User: Which surface does this 78-residue minibinder cover on Fibrobacter ubiquinone/menaquinone biosynthesis methyltransferase?

Target: MVSPIRKMFDGIAHRYDFLNHALSLFRDVAWRKASCRMLRNKVPPSANLLDLCGGTGDFAKTYAQELEKPKCSVIGDFSYGMLYRSVLKSKESFVVQMDALKTPFPGALFDVILNGFGMRNLPDASLGLDEVKRILKPGGYFVTLEFFAPSNWFSRFFYNVLAPIFIPIVGAFFSGKKEAYEYLVRSVRGFLTIENYVLLAQQKGFEVEEVKACDFGIAYRVLMKKKEESL

Starting binder: MDIEELKKKAKEFGVEASDDDEFDGFKPKIAAESKNYDNIFEFLQFLKKNIMKDGFYFISMDIDPEGKYRFYLYIVEE

This is the structural model for those sequences.
């Protein structure tokens, strides 16, 4: 009963971690650091932290390295395969299987919510932002690090010309990785542009404080705040 | 700590616990529920300090249709 899932853990978790680093040319490590640094001097000591769609837990780990350790750290993901890597990497966090659109938390629980490369894979990013807003404290921060649909000259060239050229190279050089690379390119091109994501976040009642291009717009990091309530 | 001691301890936190559920072909070490999230969180902190430190565990969580907060604690490796 359990062994097919456990066998899948070993195969998928190790390959997935490598594939994410390889597909980003290991820039994702630097992007996570830059994303966490946007929170400097903005978060309380002993924060409640959620790494939403946290995968292997790399974002939560980067947070703890760049900022004050959180009071409570939760790594949440729907995929058991992703959570297996988080369990091995982090004993200080709660590793929780959950639905990102219907989290098992009361409102206004977290000081900081991180999302690294998860928003574009949600069935509905609008509902994802609603849920983030619900569980985030007033004055709390939501950080998105994500690949957005290309909206400048370089990102259009990268995703429409360069990335498709690399599909057969990935297939030839990294056996079994071609389909994951094709999915990544397709999911990026079909997602929101950074401009439309910012507009959607503002419509949901977030104050968008920073929008920064990563590597000329291949990815973006976005800092937004849940508006504080009036006295 | 055995399962019956865990069930007794859960009641001290205002949490109802059981060990007879299965989910996704896994049998959890313990399943727990409460309408009060703070009770669930305090029991999770107890489990982290006393049980989870000695192995590799993950949690599955949701809210049931009646509004109860539920979790299932699973062992990955000891």
């Amino acid at each position: 009963m359990v062994s097919p899932i456990r066998k899948m853990f070993d195969g998928i978790a190790h390959r997935y971690d490598f594939l994410n680093h390889a597909l980003s040319l290991f820039r994702d490590v630097a992007w996570r650091k830059a994303s966490c640094r946007m929170l400097r001097n903005k978060v309380p000591p002993s924060a409640n932290l959620l790494d939403l769609c946290g995968g292997t837990g790399d974002f939560a780990k980067t947070y703890a390295q760049e900022l004050e350790k959180p009071k409570c750290s939760v790594i949440g993901d729907f995929s058991y395969g992703m959570l297996y890597r988080s369990v091995l990497k982090s004993k200080e966090s709660f590793v929780v299987q959950m639905d990102a659109l219907k989290t098992p938390f009361p409102g206004a629980l977290f000081d900081v919510i991180l999302n690294g490369f998860g928003m574009r894979n949600l069935p509905d990013a609008s509902l994802g932002l609603d849920e983030v807003k619900r569980i985030l404290k007033p004055g709390g921060y939501f950080v998105t690090l994500e690949f957005f649909a290309p909206s400048n000259w370089f990102s259009r060239f990268f995703y429409n010309v360069l990335a498709p050229i690399f599909i057969p190279i990935v297939g030839a050089f990294f056996s079994g990785k071609k389909e994951a690379y094709e999915y990544l390119v397709r999911s990026v091109r079909g997602f929101l542009t950074i401009e439309n994501y910012v507009l959607l976040a503002q419509q949901k009642g977030f104050e968008v404080e920073e929008v920064k291009a990563c590597d000329f717009g291949i990815a973006y990091r976005v800092l937004m705040k849940k508006k504080e309530e009036s006295l | 700590m055995d399962i019956e001691e865990l069930k007794k301890k859960a009641k001290e936190f205002g949490v109802e616990a059981s060990d007879d559920d299965e989910f996704d072909g896994f049998k959890p070490k313990i399943a727990a529920e409460s309408k009060n999230y703070d009770n669930i969180f305090e029991f999770l902190q107890f489990l982290k300090k006393n049980i989870m430190k000695d192995g590799f565990y993950f949690i599955s969580m949701d809210i049931d249709p009646e509004g109860k907060y539920r979790f299932y604690l699973y062992i990955v490796e000891e």

Expert: It covers the target's F94–Q97 strand, flanked by helical Y80, V87 and L88 and the P104–P106 loop. Binder residues I59 and M61 pair with that strand through backbone hydrogen bonds. All structures here, and all verdicts on binding, are computed rather than measured.

User: Each trial compares binder swaps with the working design, the best so far. Does F56P+F58L hold the target more tightly?

Expert: Seemingly not; its predicted grip stays similar, so the starting design stays. Proline gives up most of F56's packing on target V87, L88 and K91, while L58 keeps target Y80 and trades V95 for F9 and L83, perhaps compensating.

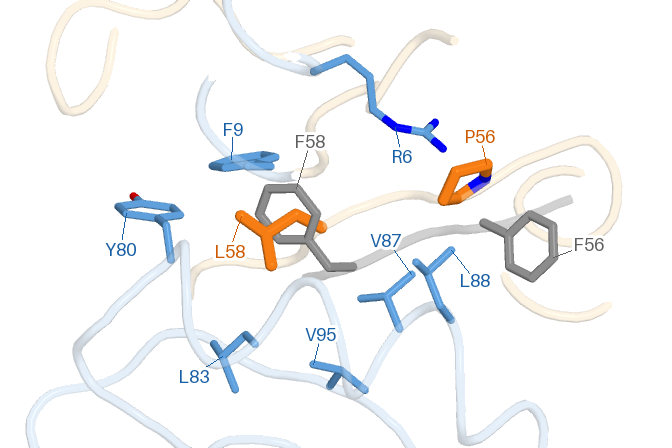
F56P+F58L near target Y80, L83 and V87, with old side chains gray, new ones orange and target residues blue. Dashes in these pictures mark polar contacts in a single prediction; the text follows the consensus of the predictions, so the two can differ.

User: Does F41M+S60Y bind less or more avidly?

Expert: Less avidly, by prediction, so it is dropped. Position 41 shifts from target C72 to F94, and Y60 replaces a hydrogen bond to target Q97 with packing. Binder D24 also loses its bond to target Y80, so lost polar contacts may contribute.

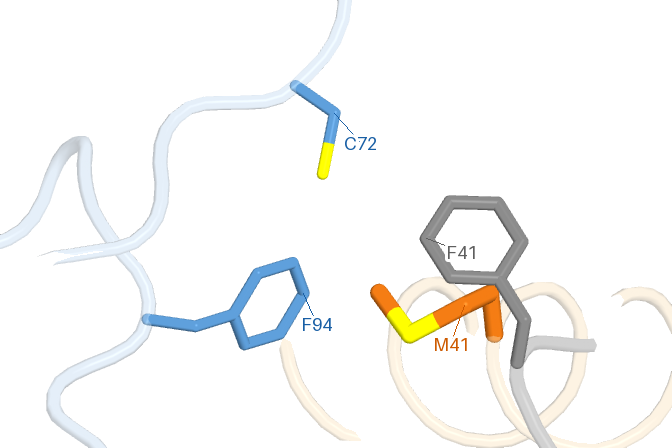
F41M beside target C72 and F94.

User: Explain what Y57I+S60D+M61F+I63V does to binding.

Expert: It greatly impairs predicted binding and is discarded. The original residues touch target V87, V96, Q97 and P104, but the variant cannot be placed reliably, so contacts cannot explain the loss.

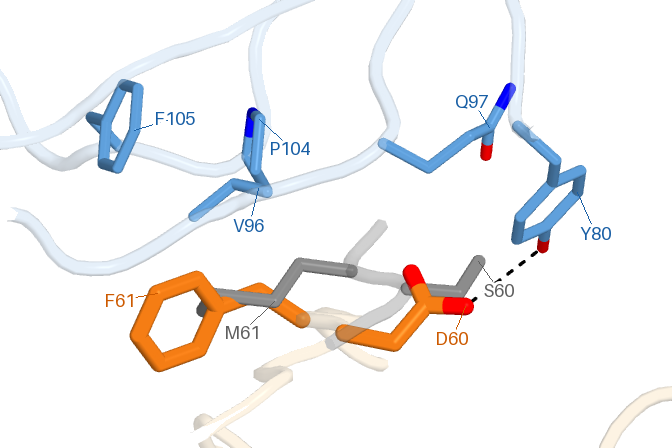
S60D+M61F near target V96, Q97 and P104.

User: What is the expected effect of Y37W+I59L?

Expert: It is expected to enhance binding, and becomes the working design. W37 meets the same target F105, P106 and L109, possibly covering them better with its larger ring. L59 preserves the strand pairing and packing, and binder M52 now reaches target F94. Neither swap can be credited alone.

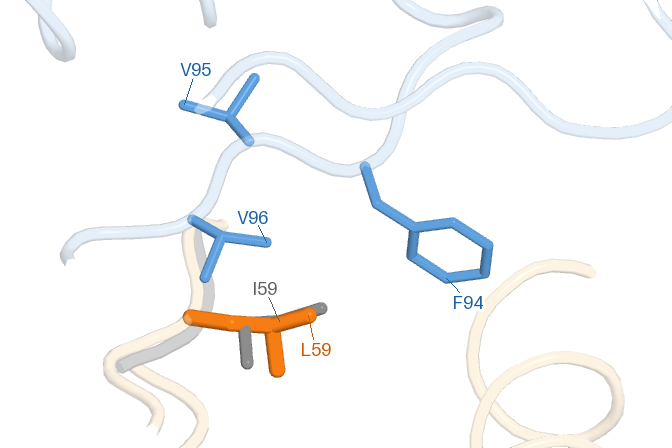
I59L against target F94, V95 and V96.

User: True or false: F23I+F26L+L44F+I75V would favor binding.

Expert: False; it is predicted to disfavor binding strongly and is rejected. Position 26 leaves target P4, I5 and M8, and positions 23 and 75 lose faint contacts. F44 still meets target F94, but binder Q45 no longer does. Reduced packing is a plausible cause.

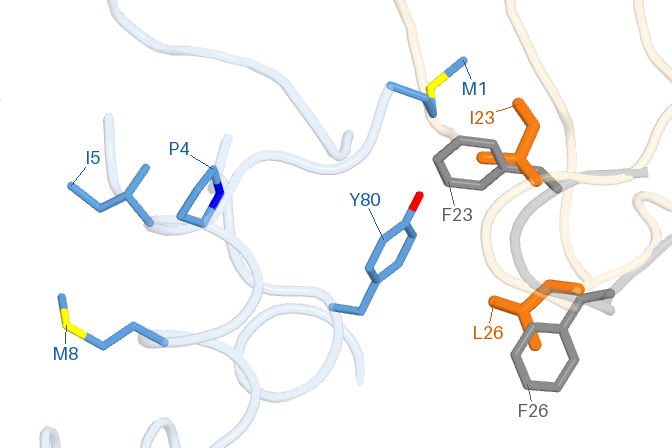
F23I+F26L near target P4, I5, M8 and Y80.

User: Does K48E+F58T+D62E+Y69F hold on more tightly?

Expert: Seemingly not; its modelled grip loosens sharply, so the working design stands. E48 loses lysine's hydrogen bond to the target's E92 backbone, which a carboxylate cannot donate. Small T58 gains a bond to target V95's backbone but sheds packing on I5 and Y80, and F69 keeps only target P106.

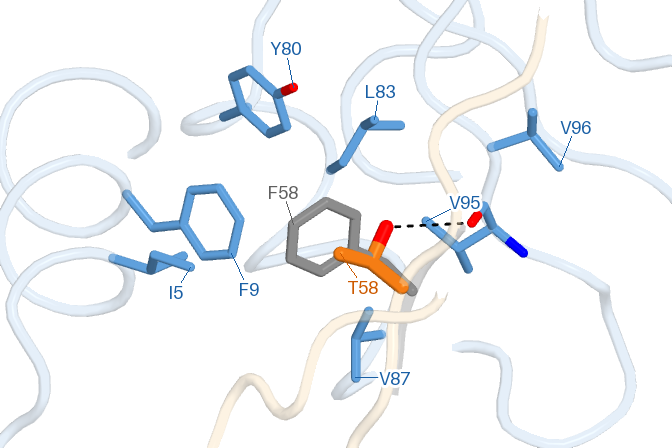
F58T among target I5, F9, Y80 and V95.

User: Is F41I+K48Q+K53R+D62E a less or more avid binder?

Expert: Far less avid, as computed, and it is set aside. Position 41 leaves target C72, position 48 again loses target E92, and binder M61 loses its backbone bond to target Q97, suggesting frayed strand pairing. Positions 53 and 62 remain marginal.

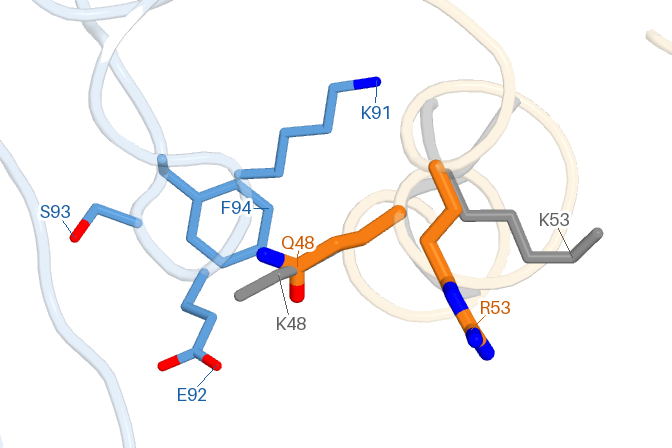
K48Q+K53R beside target K91, E92 and F94.

User: What does K48L+Y57I+F58M+V76Y do to binding?

Expert: It severely impairs predicted binding and is not kept. It alters residues that rest on target E92, Y80 and Y84, among others, but without a trustworthy pose the cause stays open.

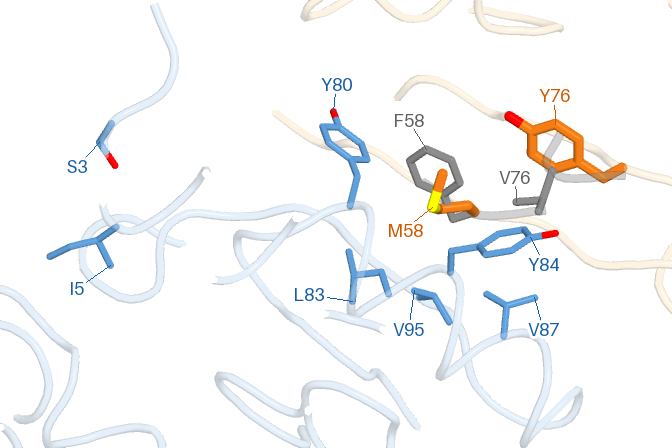
F58M+V76Y near target Y80, Y84 and V87.

User: Briefly, what should D54K+E78Q do?

Expert: It is expected to have essentially no effect, and is not adopted. Neither position steadily touches the target before or after, which may explain why changing their charge is tolerated.

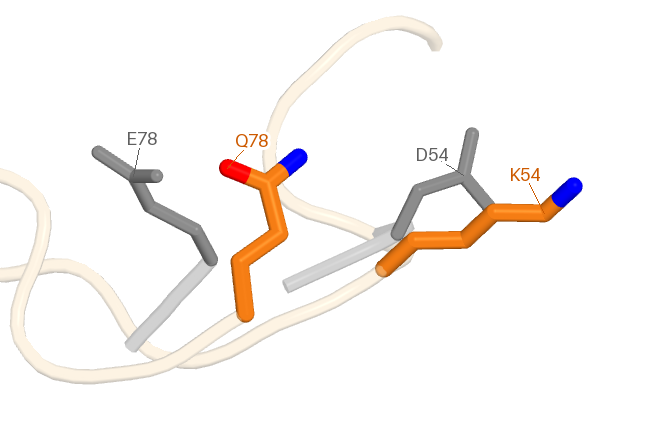
D54K+E78Q, with no target residue close enough to draw.

User: True or false: F26L+Q45E+Y74F would favor binding.

Expert: True, by prediction, and it becomes the working design. F74, lacking tyrosine's hydroxyl, gains contact with target I5. L26 keeps I5 but releases target P4 and M8, and E45 stays on target F94. The new nonpolar contact may help, though this trial does not isolate it.

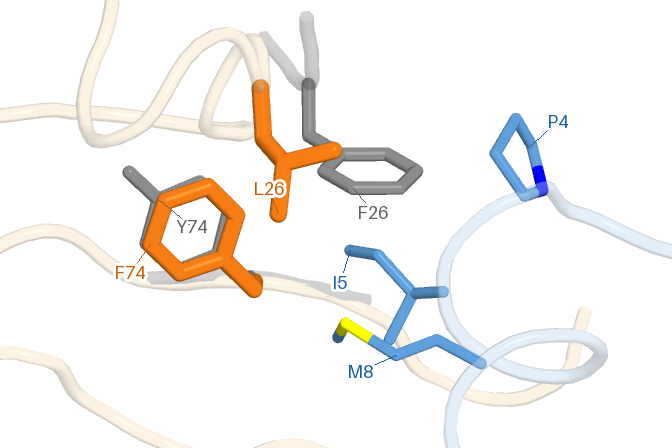
F26L+Y74F near target P4, I5 and M8.

User: Does F56Y+E78Q tighten the hold?

Expert: Seemingly not; the computed grip stays similar, and nothing is carried forward. Tyrosine lies against target V87, L88 and K91 as phenylalanine does, and position 78 still makes no steady contact.

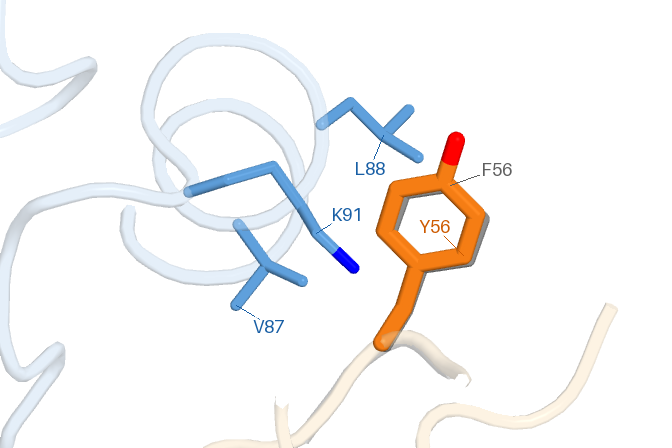
F56Y against target V87, L88 and K91.

User: Does L44M+L59Q+D62E bind less or more avidly than the working design?

Expert: Less avidly in the prediction, so it is dropped. Q59 keeps the backbone pairing but stops packing on target F94 and V96, which probably prefer a nonpolar neighbor. Positions 44 and 62 keep their contacts.

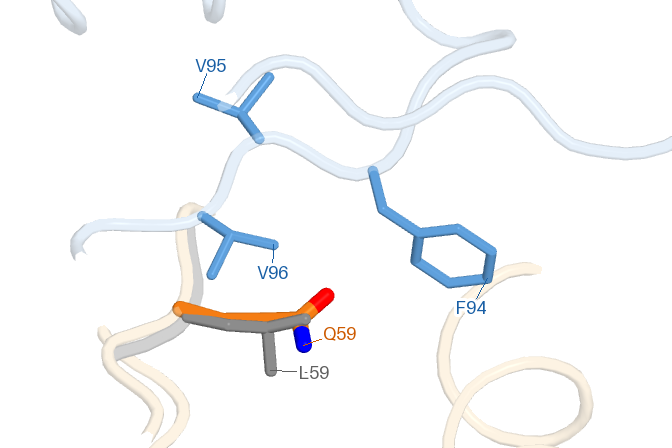
L59Q beside target F94, V95 and V96.

User: Explain the effect of F23L+F56Y.

Expert: It leaves predicted binding about unchanged, so the working design stays. Position 23 only grazes the target either way, and Y56 again preserves the ring's contacts.

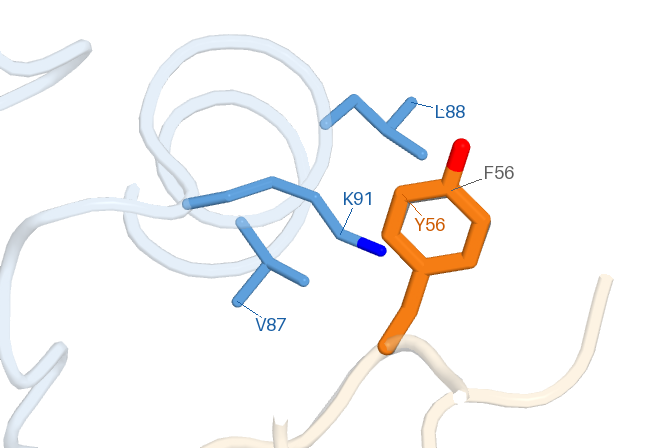
F56Y near target V87, L88 and K91.

User: What is expected of D24W+G55I+V76Y?

Expert: It is expected to diminish binding greatly, and is discarded. Beforehand, D24 and the G55 backbone hydrogen-bond to target Y80 and K91 respectively, and V76 touches target F9 and V87. Bulkier residues may not fit, but no dependable pose is available to check.

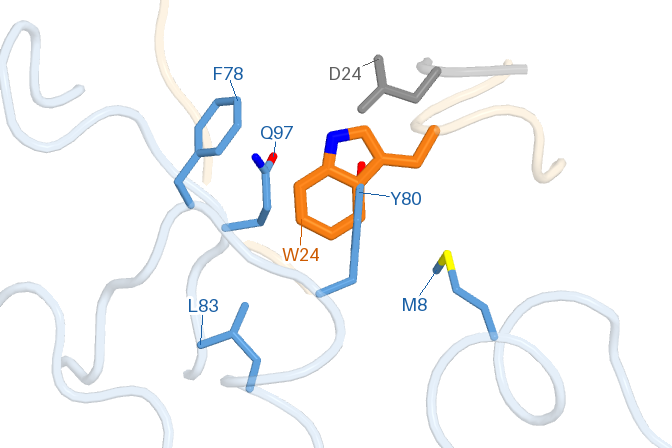
D24W, laid onto the earlier design's pose, near target Y80 and Q97.

User: True or false: D20V+F56Y+F58L+D62N would favor binding.

Expert: True, as modelled, making it the working design. L58 gives up target F9 but adds L83 and V87, while binder D24 and L26 gain packing on target Y80. Contacts at the other swapped positions are unchanged. Leucine may suit this hydrophobic patch, although it brings no net gain alongside F56P.

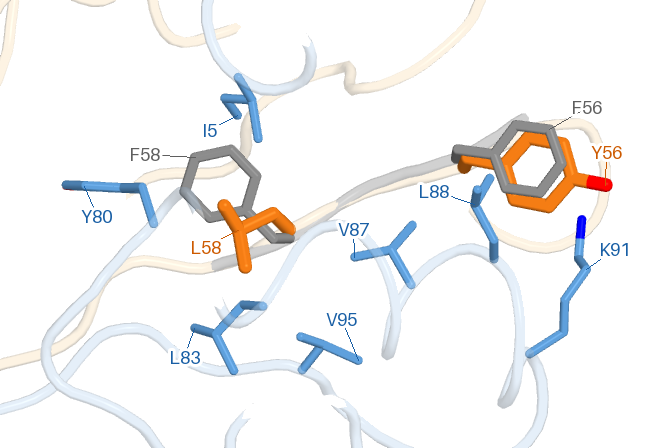
F56Y+F58L among target Y80, L83, V87 and L88.

User: Does D24H+L44F+N62H grip more tightly?

Expert: Seemingly not; its predicted grip loosens greatly, and it is rejected. H24 loses the hydrogen bond to target Y80, and binder L26 and S60 stop packing on that ring, a likely cost. F44 still meets target F94, and H62 stays peripheral.

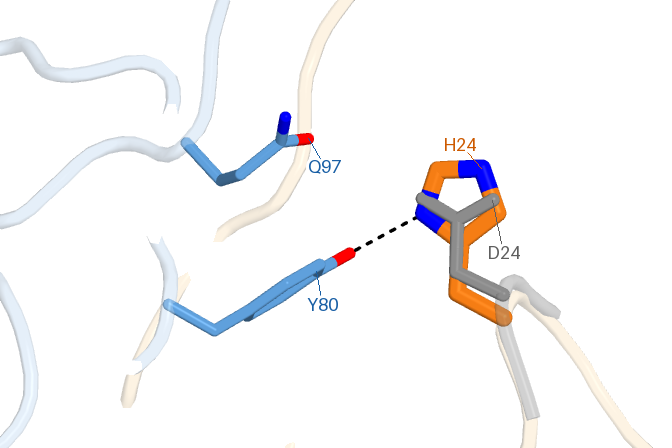
D24H beside target Y80 and Q97.

User: Which design is best overall, and what does this target want?

Expert: The design carrying D20V+F26L+Y37W+Q45E+F56Y+F58L+I59L+D62N+Y74F is predicted to bind far better than the start, with a confidently modelled interface.

Its sequence: MDIEELKKKAKEFGVEASDVDEFDGLKPKIAAESKNWDNIFEFLEFLKKNIMKDGYYLLSMNIDPEGKYRFYLFIVEE

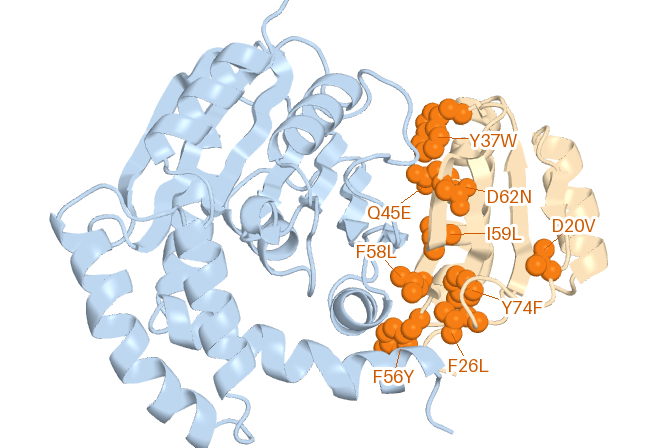
The final complex, with the target pale blue, the binder pale orange and side chains differing from the start as orange spheres.

The predictions favor a binder strand paired with target V95 and Q97, bearing nonpolar side chains at 58, 59 and 61. Around it they favor aromatics at 37 and 69 against the target's P104–P106 loop, F41 on target C72, and phenylalanine or tyrosine at 56. They also favor keeping the hydrogen bonds from D24 to target Y80, K48 to target E92's backbone, and S60 to target Q97.

They argue against polar residues at 58 or 59, and against L44F, Y57I, D62E and V76Y, which appear only in variants with weaker predicted binding. Because every trial combines swaps, these single-position preferences remain inferences.